Mutating a nanobody against a YCII-related protein

The target is a YCII-related domain-containing protein from Actinomycetes, possibly a single domain of it: MAEYFLVTQIPGPAWDESRPRREQDGWDEHATFVDGLVNEGVVVFGGPVGDPDFGPALLVFHAENETEIRRCLAGDPWMETILIIEGIQPWSIWVGTPPG

The starting nanobody, numbered sequentially along its chain, is: QVQLQQSGGGLVQAGGSLRLSCAASGRTDSIRVIGWFRQAPGKEREFVGGIFLIADITTYADSVRGRFTISRDDAKATVYLQMNSLKPEDTAVYYCATNTNYLGYKRPSRYDIWGQGTQVTVSS

Computed backbone of the complex, before any changes:
């Protein structure tokens, strides 16, 4: 049964600190990949937290478990180079309704 | 507080190998990156390599890529720098350092806690 997860990603070893998020190598490929996860219904929504140029990214997943999330993200050309996963936490929604 | 204790080093002939150790103690759960740096006489400290602990991802300076390897032993809270195919230009004092912030991990100024330094001397 699919559940909601909070997935936090932080800049990794290939992140060029002199350039903002959308100027990192392969931004277009990364953005297209994440849009694909949204279109598949695996990612509900997400984006940078705090500083949109240099801050961590938060993605809300609707998935069966952490293993599936890591498998999905392994296809991102930025994974383990420009971004790395900081955490994956189950998220119980007690108030409000998820967008979409 | 975190403390870093280094060990290893010494004199070796060109082509030889050495392994340096960096043992962390204290409050180690906040450590994000362990970086290795070196400083030859009259030169700035330069980045050698590092490990992002949360993802076990290593990265290396071009000058050592393929010759140096970083590994870790979580049970001992220790990070190792294995140095192979050593050259006279690798002669330097080697330092490990820790960074709670992952941005700027190649810059010595971004590191708060440093090991005491270990001399590595490579003779021809």
């Amino acid at each position: 049964m699919a559940e909601y997860f909070l997935v936090t990603q932080i800049p990794g070893p290939a992140w060029d600190e002199s350039r903002p998020r959308r100027e990192q190598d392969g931004w277009d490929e990364h953005a297209t990949f994440v849009d694909g996860l949204v279109n598949e219904g695996v990612v509900v929504f997400g984006g940078p937290v705090g500083d949109p140029d240099f801050g961590p990214a938060l993605l809300v997943f609707h998935a069966e478990n952490e293993t599936e999330i890591r498998r999905c993200l392994a296809g991102d050309p930025w994974m383990e180079t420009i971004l790395i996963i900081e955490g994956i936490q189950p998220w119980s929604i007690w108030v409000g309704t998820p967008p979409g | 507080q975190v403390q870093l204790q280094q060990s290893g080093g010494g004199l070796v002939q060109a082509g030889g190998s050495l392994r340096l150790s960096c043992a962390a103690s204290g409050r180690t759960d906040s450590i994000r990156v362990i970086g290795w740096f070196r400083q030859a006489p009259g030169k700035e400290r330069e980045f050698v390599g590092g490990i992002f602990l949360i993802a076990d991802i290593t990265t290396y300076a071009d000058s050592v890529r393929g010759r140096f390897t970083i590994s870790r032993d979580d049970a001992k809270a220790t990070v190792y720098l294995q140095m192979n195919s050593l050259k006279p230009e690798d002669t330097a004092v080697y330092y490990c350092a820790t960074n709670t912030n992952y941005l700027g991990y190649k810059r010595p100024s971004r590191y708060d806690i440093w090991g005491q330094g270990t001399q590595v001397t490579v003779s021809s």

All structures and effects on binding here are computed from predicted complexes rather than measured.

The starting nanobody is the first working design. The prediction cannot place it reliably on the target, so its residues have no known partners. What happens with T59S in CDR2, plus Y102Q and Y105T in CDR3?

Prediction: The mutant scores below the working design and is also unplaced. Losing two aromatic rings may remove useful packing surface, but there are no dependable contacts to check this against.

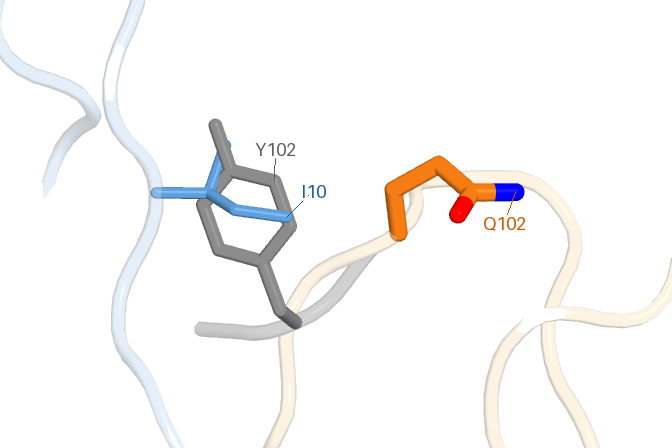
Y102Q near target I10, with the old binder laid onto the new pose, the old side chain gray, the new one orange and the target blue. These views use one predicted model apiece and draw its polar contacts as dashes; the text counts only contacts that most of the models share.

Still without known partners, do F52Y in CDR2 and L103Y in CDR3 change the picture?

Prediction: The modelled interaction gets weaker, and its geometry stays uncertain. Both sites gain a hydroxyl, and 103 also gains a ring, but neither can be blamed individually.

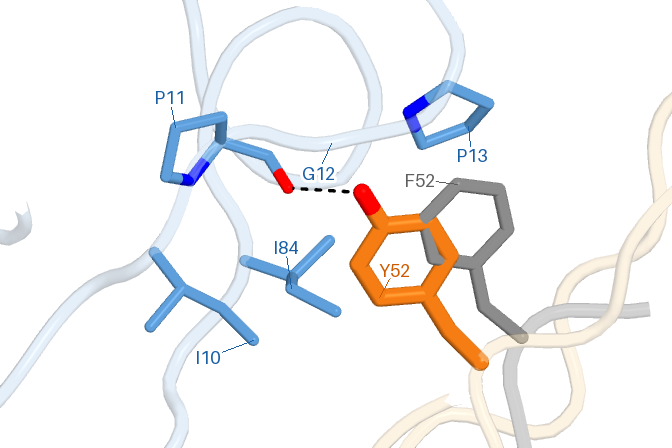
F52Y beside target P11, G12, P13 and I84.

What if V33I, which adds a carbon to a branched CDR1 side chain, accompanies F52Y and L103Y?

Prediction: This too scores below the start. The larger residue at 33 does not rescue the tyrosine pair, and no clear binding mode appears.

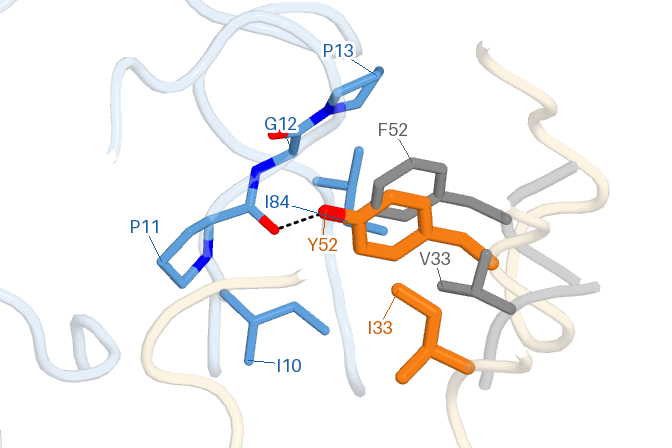
F52Y and V33I with target I10, P13 and I84.

Within CDR3, Y102L exchanges a ring for an aliphatic chain, while R110K keeps a positive charge. How does this pair fare?

Prediction: The modelled interaction weakens. With neither version firmly positioned, the cause is unknown.

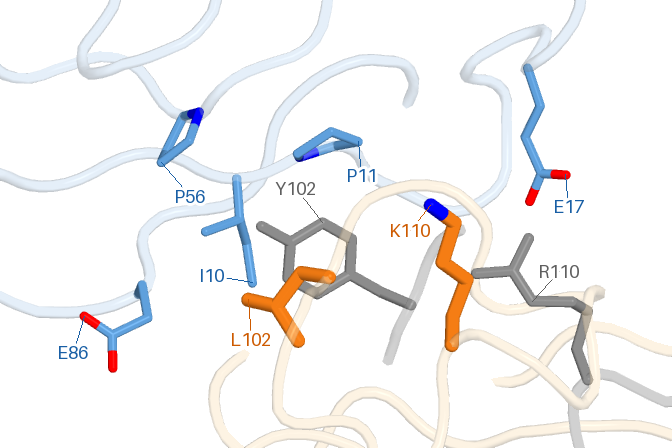
Y102L and R110K with target I10, P11, E17 and P56.

What comes of pairing two conservative mutations, F52Y and R110K?

Prediction: The mutant scores below the working design. Each residue keeps much of its chemistry, and the orientation remains unresolved.

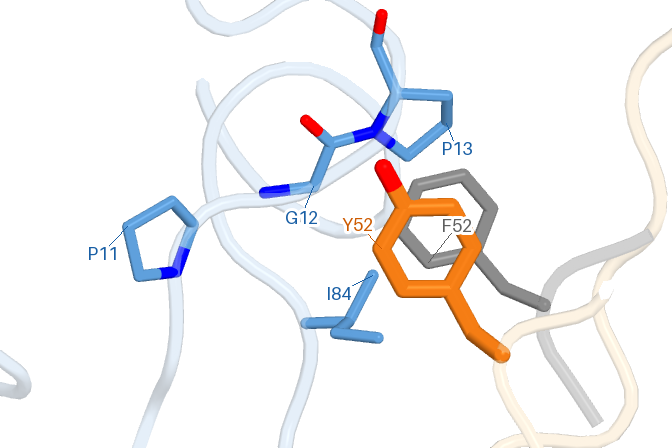
F52Y near target G12, P13 and I84.

Suppose F52Y and L103Y are joined by I54V, which shortens a hydrophobic CDR2 side chain. What follows?

Prediction: Again the modelled interaction is weaker, with no trustworthy placement. The tyrosine pair has now fallen short both alone and with either added mutation.

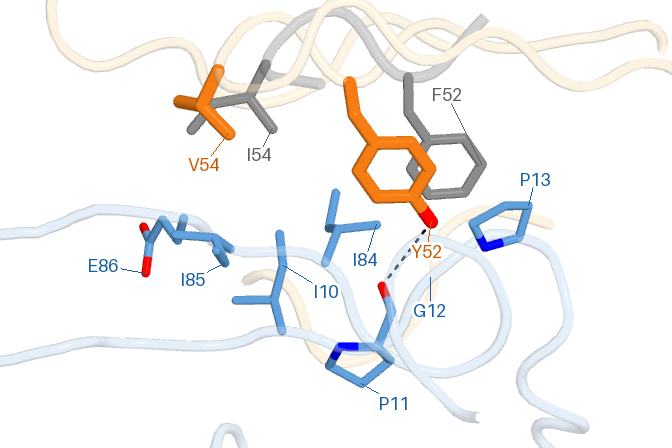
F52Y and I54V with target P13, I84, I85 and E86.

F52L removes a ring, L103W adds a large one, and R110N removes a charge. What is their combined effect?

Prediction: They score below the starting residues. Shifting aromatic bulk from CDR2 to CDR3 in this combination yields no defined interface.

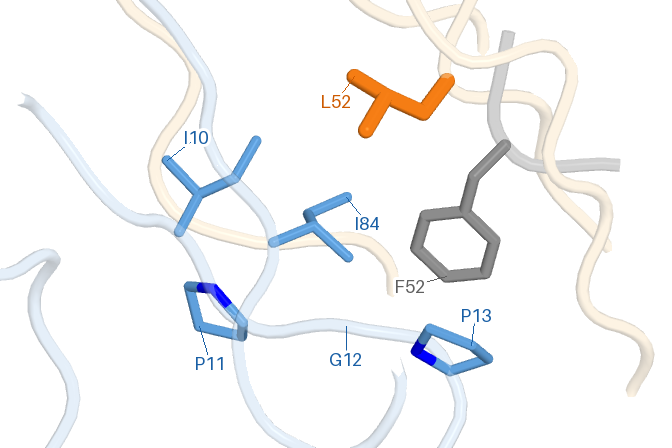
F52L beside target I10, P13 and I84.

How does the nanobody respond to F52I together with L103P, which constrains the CDR3 backbone?

Prediction: Its modelled interaction gets weaker. Proline could restrict the loop unfavorably, though the unsettled complex leaves that a guess.

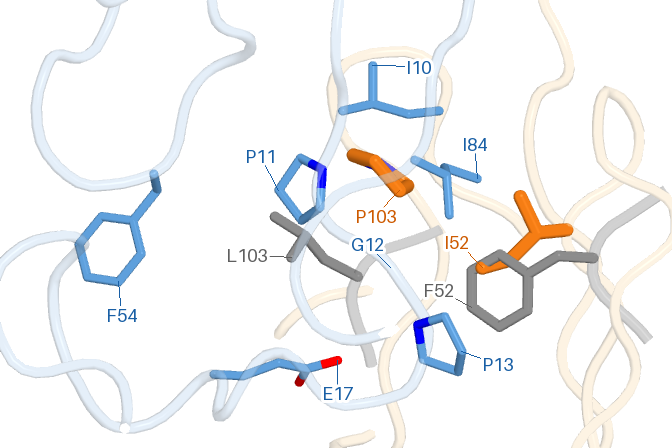
F52I and L103P with target P11, P13, E17 and I84.

F52M introduces a flexible chain, while in CDR3 Y105F drops a hydroxyl and R107P replaces a charge with proline. Where does this mutant land?

Prediction: It scores below the working design and still lacks a credible position, so no contact explains the decline.

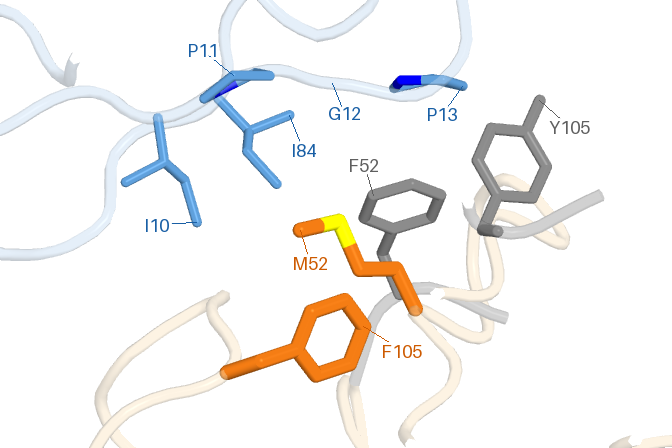
F52M and Y105F with target G12, P13 and I84.

What about N101S, Y105V and R110K, all of which put smaller side chains in CDR3?

Prediction: A weaker modelled interaction results, once more without reliable contacts.

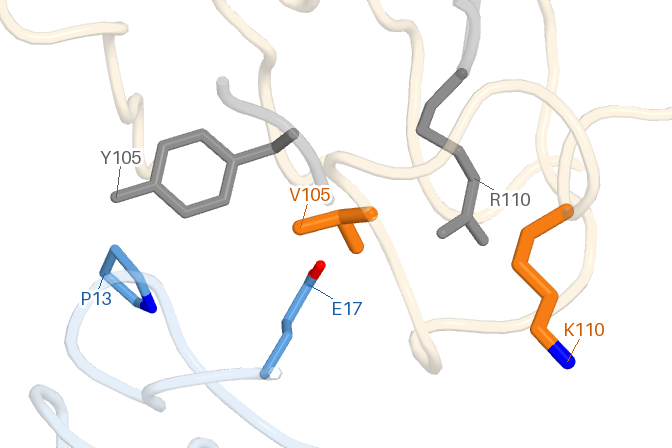
Y105V and R110K with target P13 and E17.

Y102V shrinks a side chain, L103R adds a positive charge, and R107K preserves one. How does CDR3 take these?

Prediction: The mutant scores below the start and remains unplaced. The extra charge brings no evident benefit in this company, and the starting sequence is still the working design.

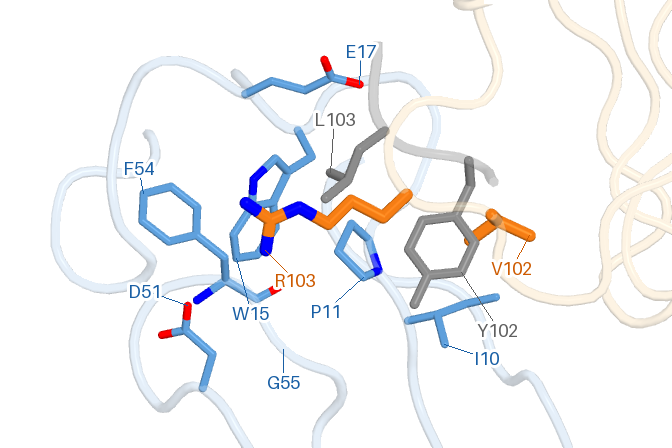
L103R and Y102V with target P11, W15, E17 and F54.

Now F52Y is combined with N99L, a change from polar to hydrophobic in CDR3. Neither old residue has an established partner. What happens?

Prediction: This mutant scores above the start and becomes the working design, carrying both mutations forward. A defined interface appears, with binder Y52 resting against G12 and P13 in a target loop and I84 on a target strand. Flat rings generally fit well against glycine and proline.

Binder L99 makes no consistent contact with the target. Because every earlier mutant containing F52Y fell short, leucine may help indirectly, perhaps by shaping CDR3. It is never tested alone, however, so the gain belongs to the pair.

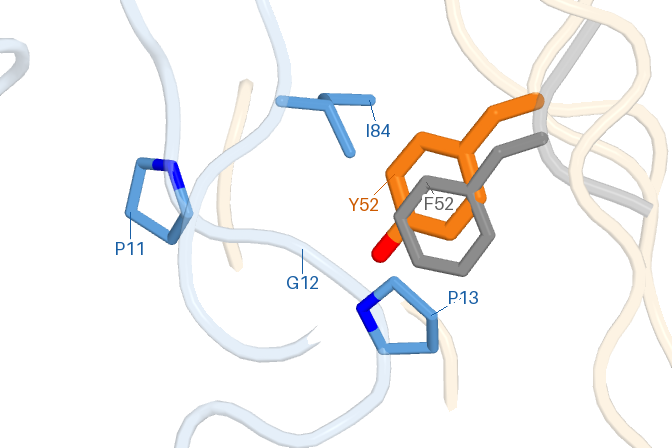
F52Y against target P11, G12, P13 and I84.

In this working design, binder Y52 touches target G12, P13 and I84, and binder T59 touches target P13. Binder L103 lies against target P11, W15, E17 and F54. What do Y52F, T59R and L103T do?

Prediction: The modelled interaction gets much weaker, and the nanobody loses its reliable placement. Arginine may be too long and charged to sit beside the proline, while threonine offers less hydrophobic surface than leucine. The effects of the three mutations cannot be separated here.

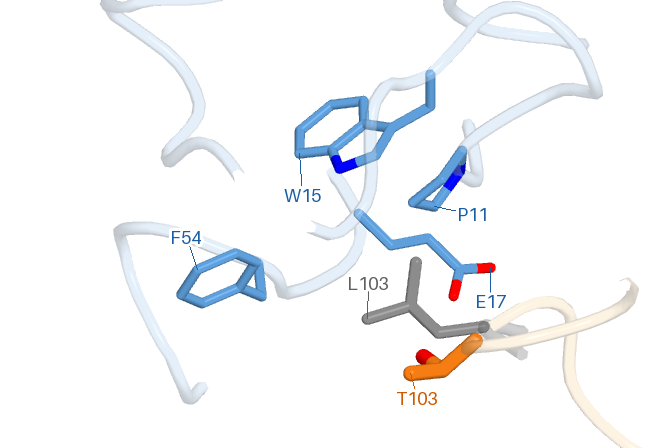
L103T near target P11, W15, E17 and F54, with the mutant laid onto the earlier pose.

Binder Y102 meets target I10, P11 and P56, while binder T59 and L103 have the partners just described. What is the effect of T59I, Y102V and L103K?

Prediction: The mutant scores far below the working design, and the defined interface disappears. Valine probably cannot span the surface that tyrosine covers. Lysine might seem a match for target E17, but it also brings charge to a mostly nonpolar patch. This mutant and the previous one both alter 59 and 103, so either site could be sensitive.

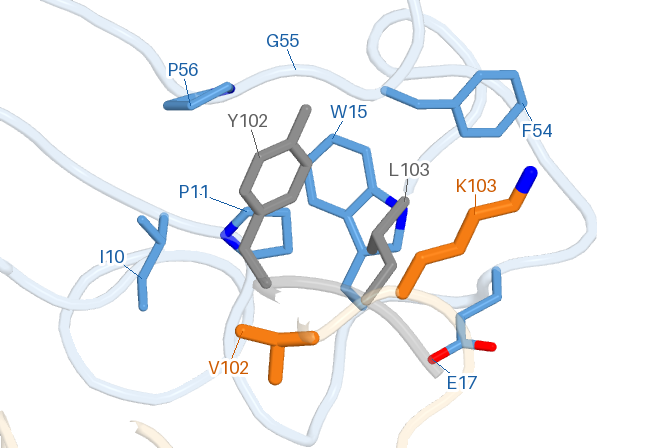
Y102V and L103K near target I10, P11, E17 and P56, with the mutant laid onto the earlier pose.

Binder I57, in CDR2, touches target P13, E80 and I84. Binder Y105 both leans on target P13 and hydrogen-bonds to its backbone, and binder Y52 covers target G12, P13 and I84. How do Y52F, I57V and Y105L compare?

Prediction: The modelled interaction weakens, although the nanobody stays in place, and the mutations are not kept. Binder F52 retains the tyrosine's partners, suggesting that the hydroxyl is not needed to hold this orientation. Binder V57 no longer reaches target I84, and binder L105 still touches target P13 but loses the hydrogen bond. Binder Y102 also slips away from target P56. These small losses plausibly add up.

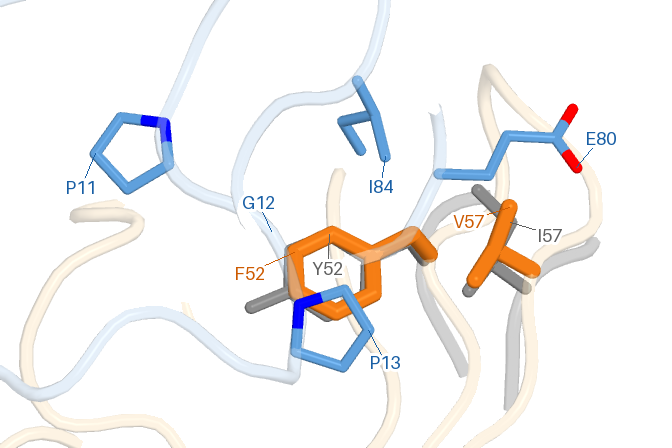
Y52F and I57V with target G12, P13, E80 and I84.

Binder I54 touches only target E86, binder R107 forms a salt bridge with target E17, and binder Y52 sits on target G12, P13 and I84. What results from Y52W, I54F and R107H?

Prediction: The mutant scores far above the working design and replaces it, with all three mutations retained. Binder W52 presents a broader ring to the same partners. Binder F54 now reaches target I10, I84 and I85 as well as E86, and binder H107 hydrogen-bonds to target E17 in place of the salt bridge.

Wider hydrophobic coverage of the target's strands is the likeliest explanation, though no mutation is isolated. The salt bridge is evidently dispensable in this combination.

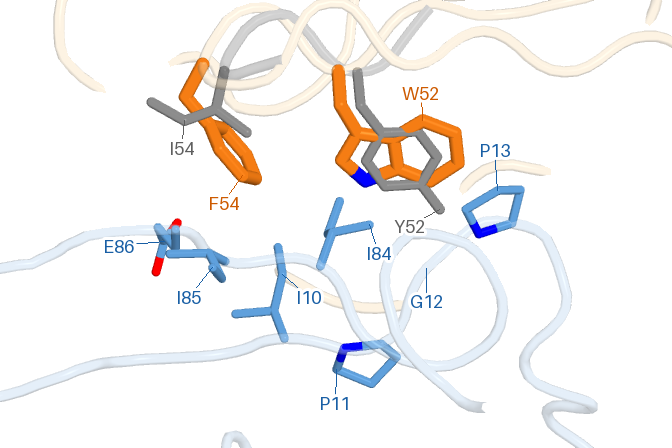
Y52W and I54F against target I10, P13, I84, I85 and E86.

With binder W52 on target G12, P13 and I84, and binder F54 on target I10, I84, I85 and E86, what do W52K and F54P do?

Prediction: The modelled interaction becomes far weaker, and no dependable placement survives. Both rings are gone, lysine brings charge to a nonpolar surface, and proline may distort CDR2. The result is consistent with aromatic packing anchoring this loop, and the working design is unchanged.

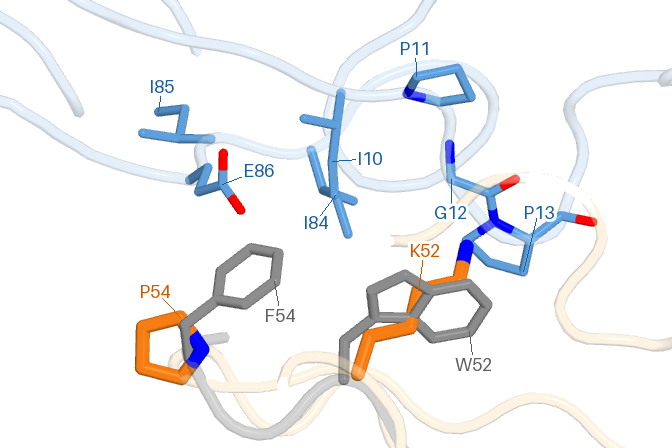
W52K and F54P near target I10, P13, I84 and E86, with the mutant laid onto the earlier pose.

The best design overall carries F52W, I54F, N99L and R107H relative to the start. It scores far above the starting nanobody, although its predicted interface is only moderately certain.

Its sequence is: QVQLQQSGGGLVQAGGSLRLSCAASGRTDSIRVIGWFRQAPGKEREFVGGIWLFADITTYADSVRGRFTISRDDAKATVYLQMNSLKPEDTAVYYCATLTNYLGYKHPSRYDIWGQGTQVTVSS

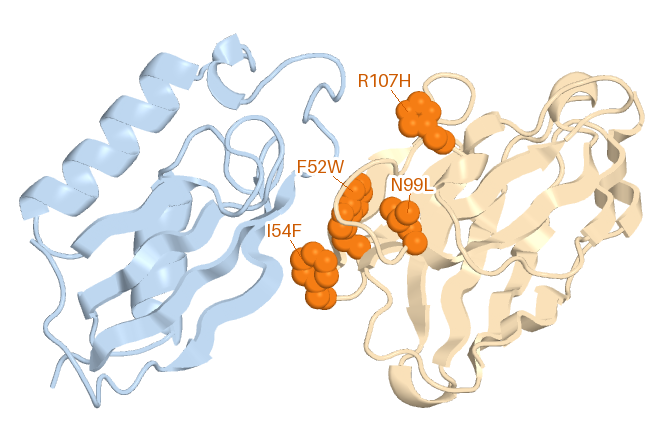
The whole final complex, with the target pale blue, the binder pale orange and side chains that differ from the start as orange spheres.

Against this target, the predictions favor covering the largely nonpolar surface around target I10, P11, G12, P13 and I84. In the binder's CDR2, that means large aromatics, tryptophan at 52 and phenylalanine at 54, supported by isoleucine at 57 and threonine at 59 beside target P13. In CDR3, they favor Y102 against target I10, P11, G55 and P56, and L103 against target P11 and E17. Tyrosine suits 105, where it can both pack and hydrogen-bond at target P13. Leucine at binder 99 is worth keeping for a possible structural role.

Polar contacts complete the modelled interface: binder R32 forms a salt bridge with target E86, while binder H107 and the backbone of binder G104 hydrogen-bond to target E17. The predictions disfavor combinations that shrink binder 57, 102 or 105, put positive charge at 52, 59 or 103, or place proline at 54. Since every mutant changes several sites, these preferences are firmer for the combinations than for any single residue.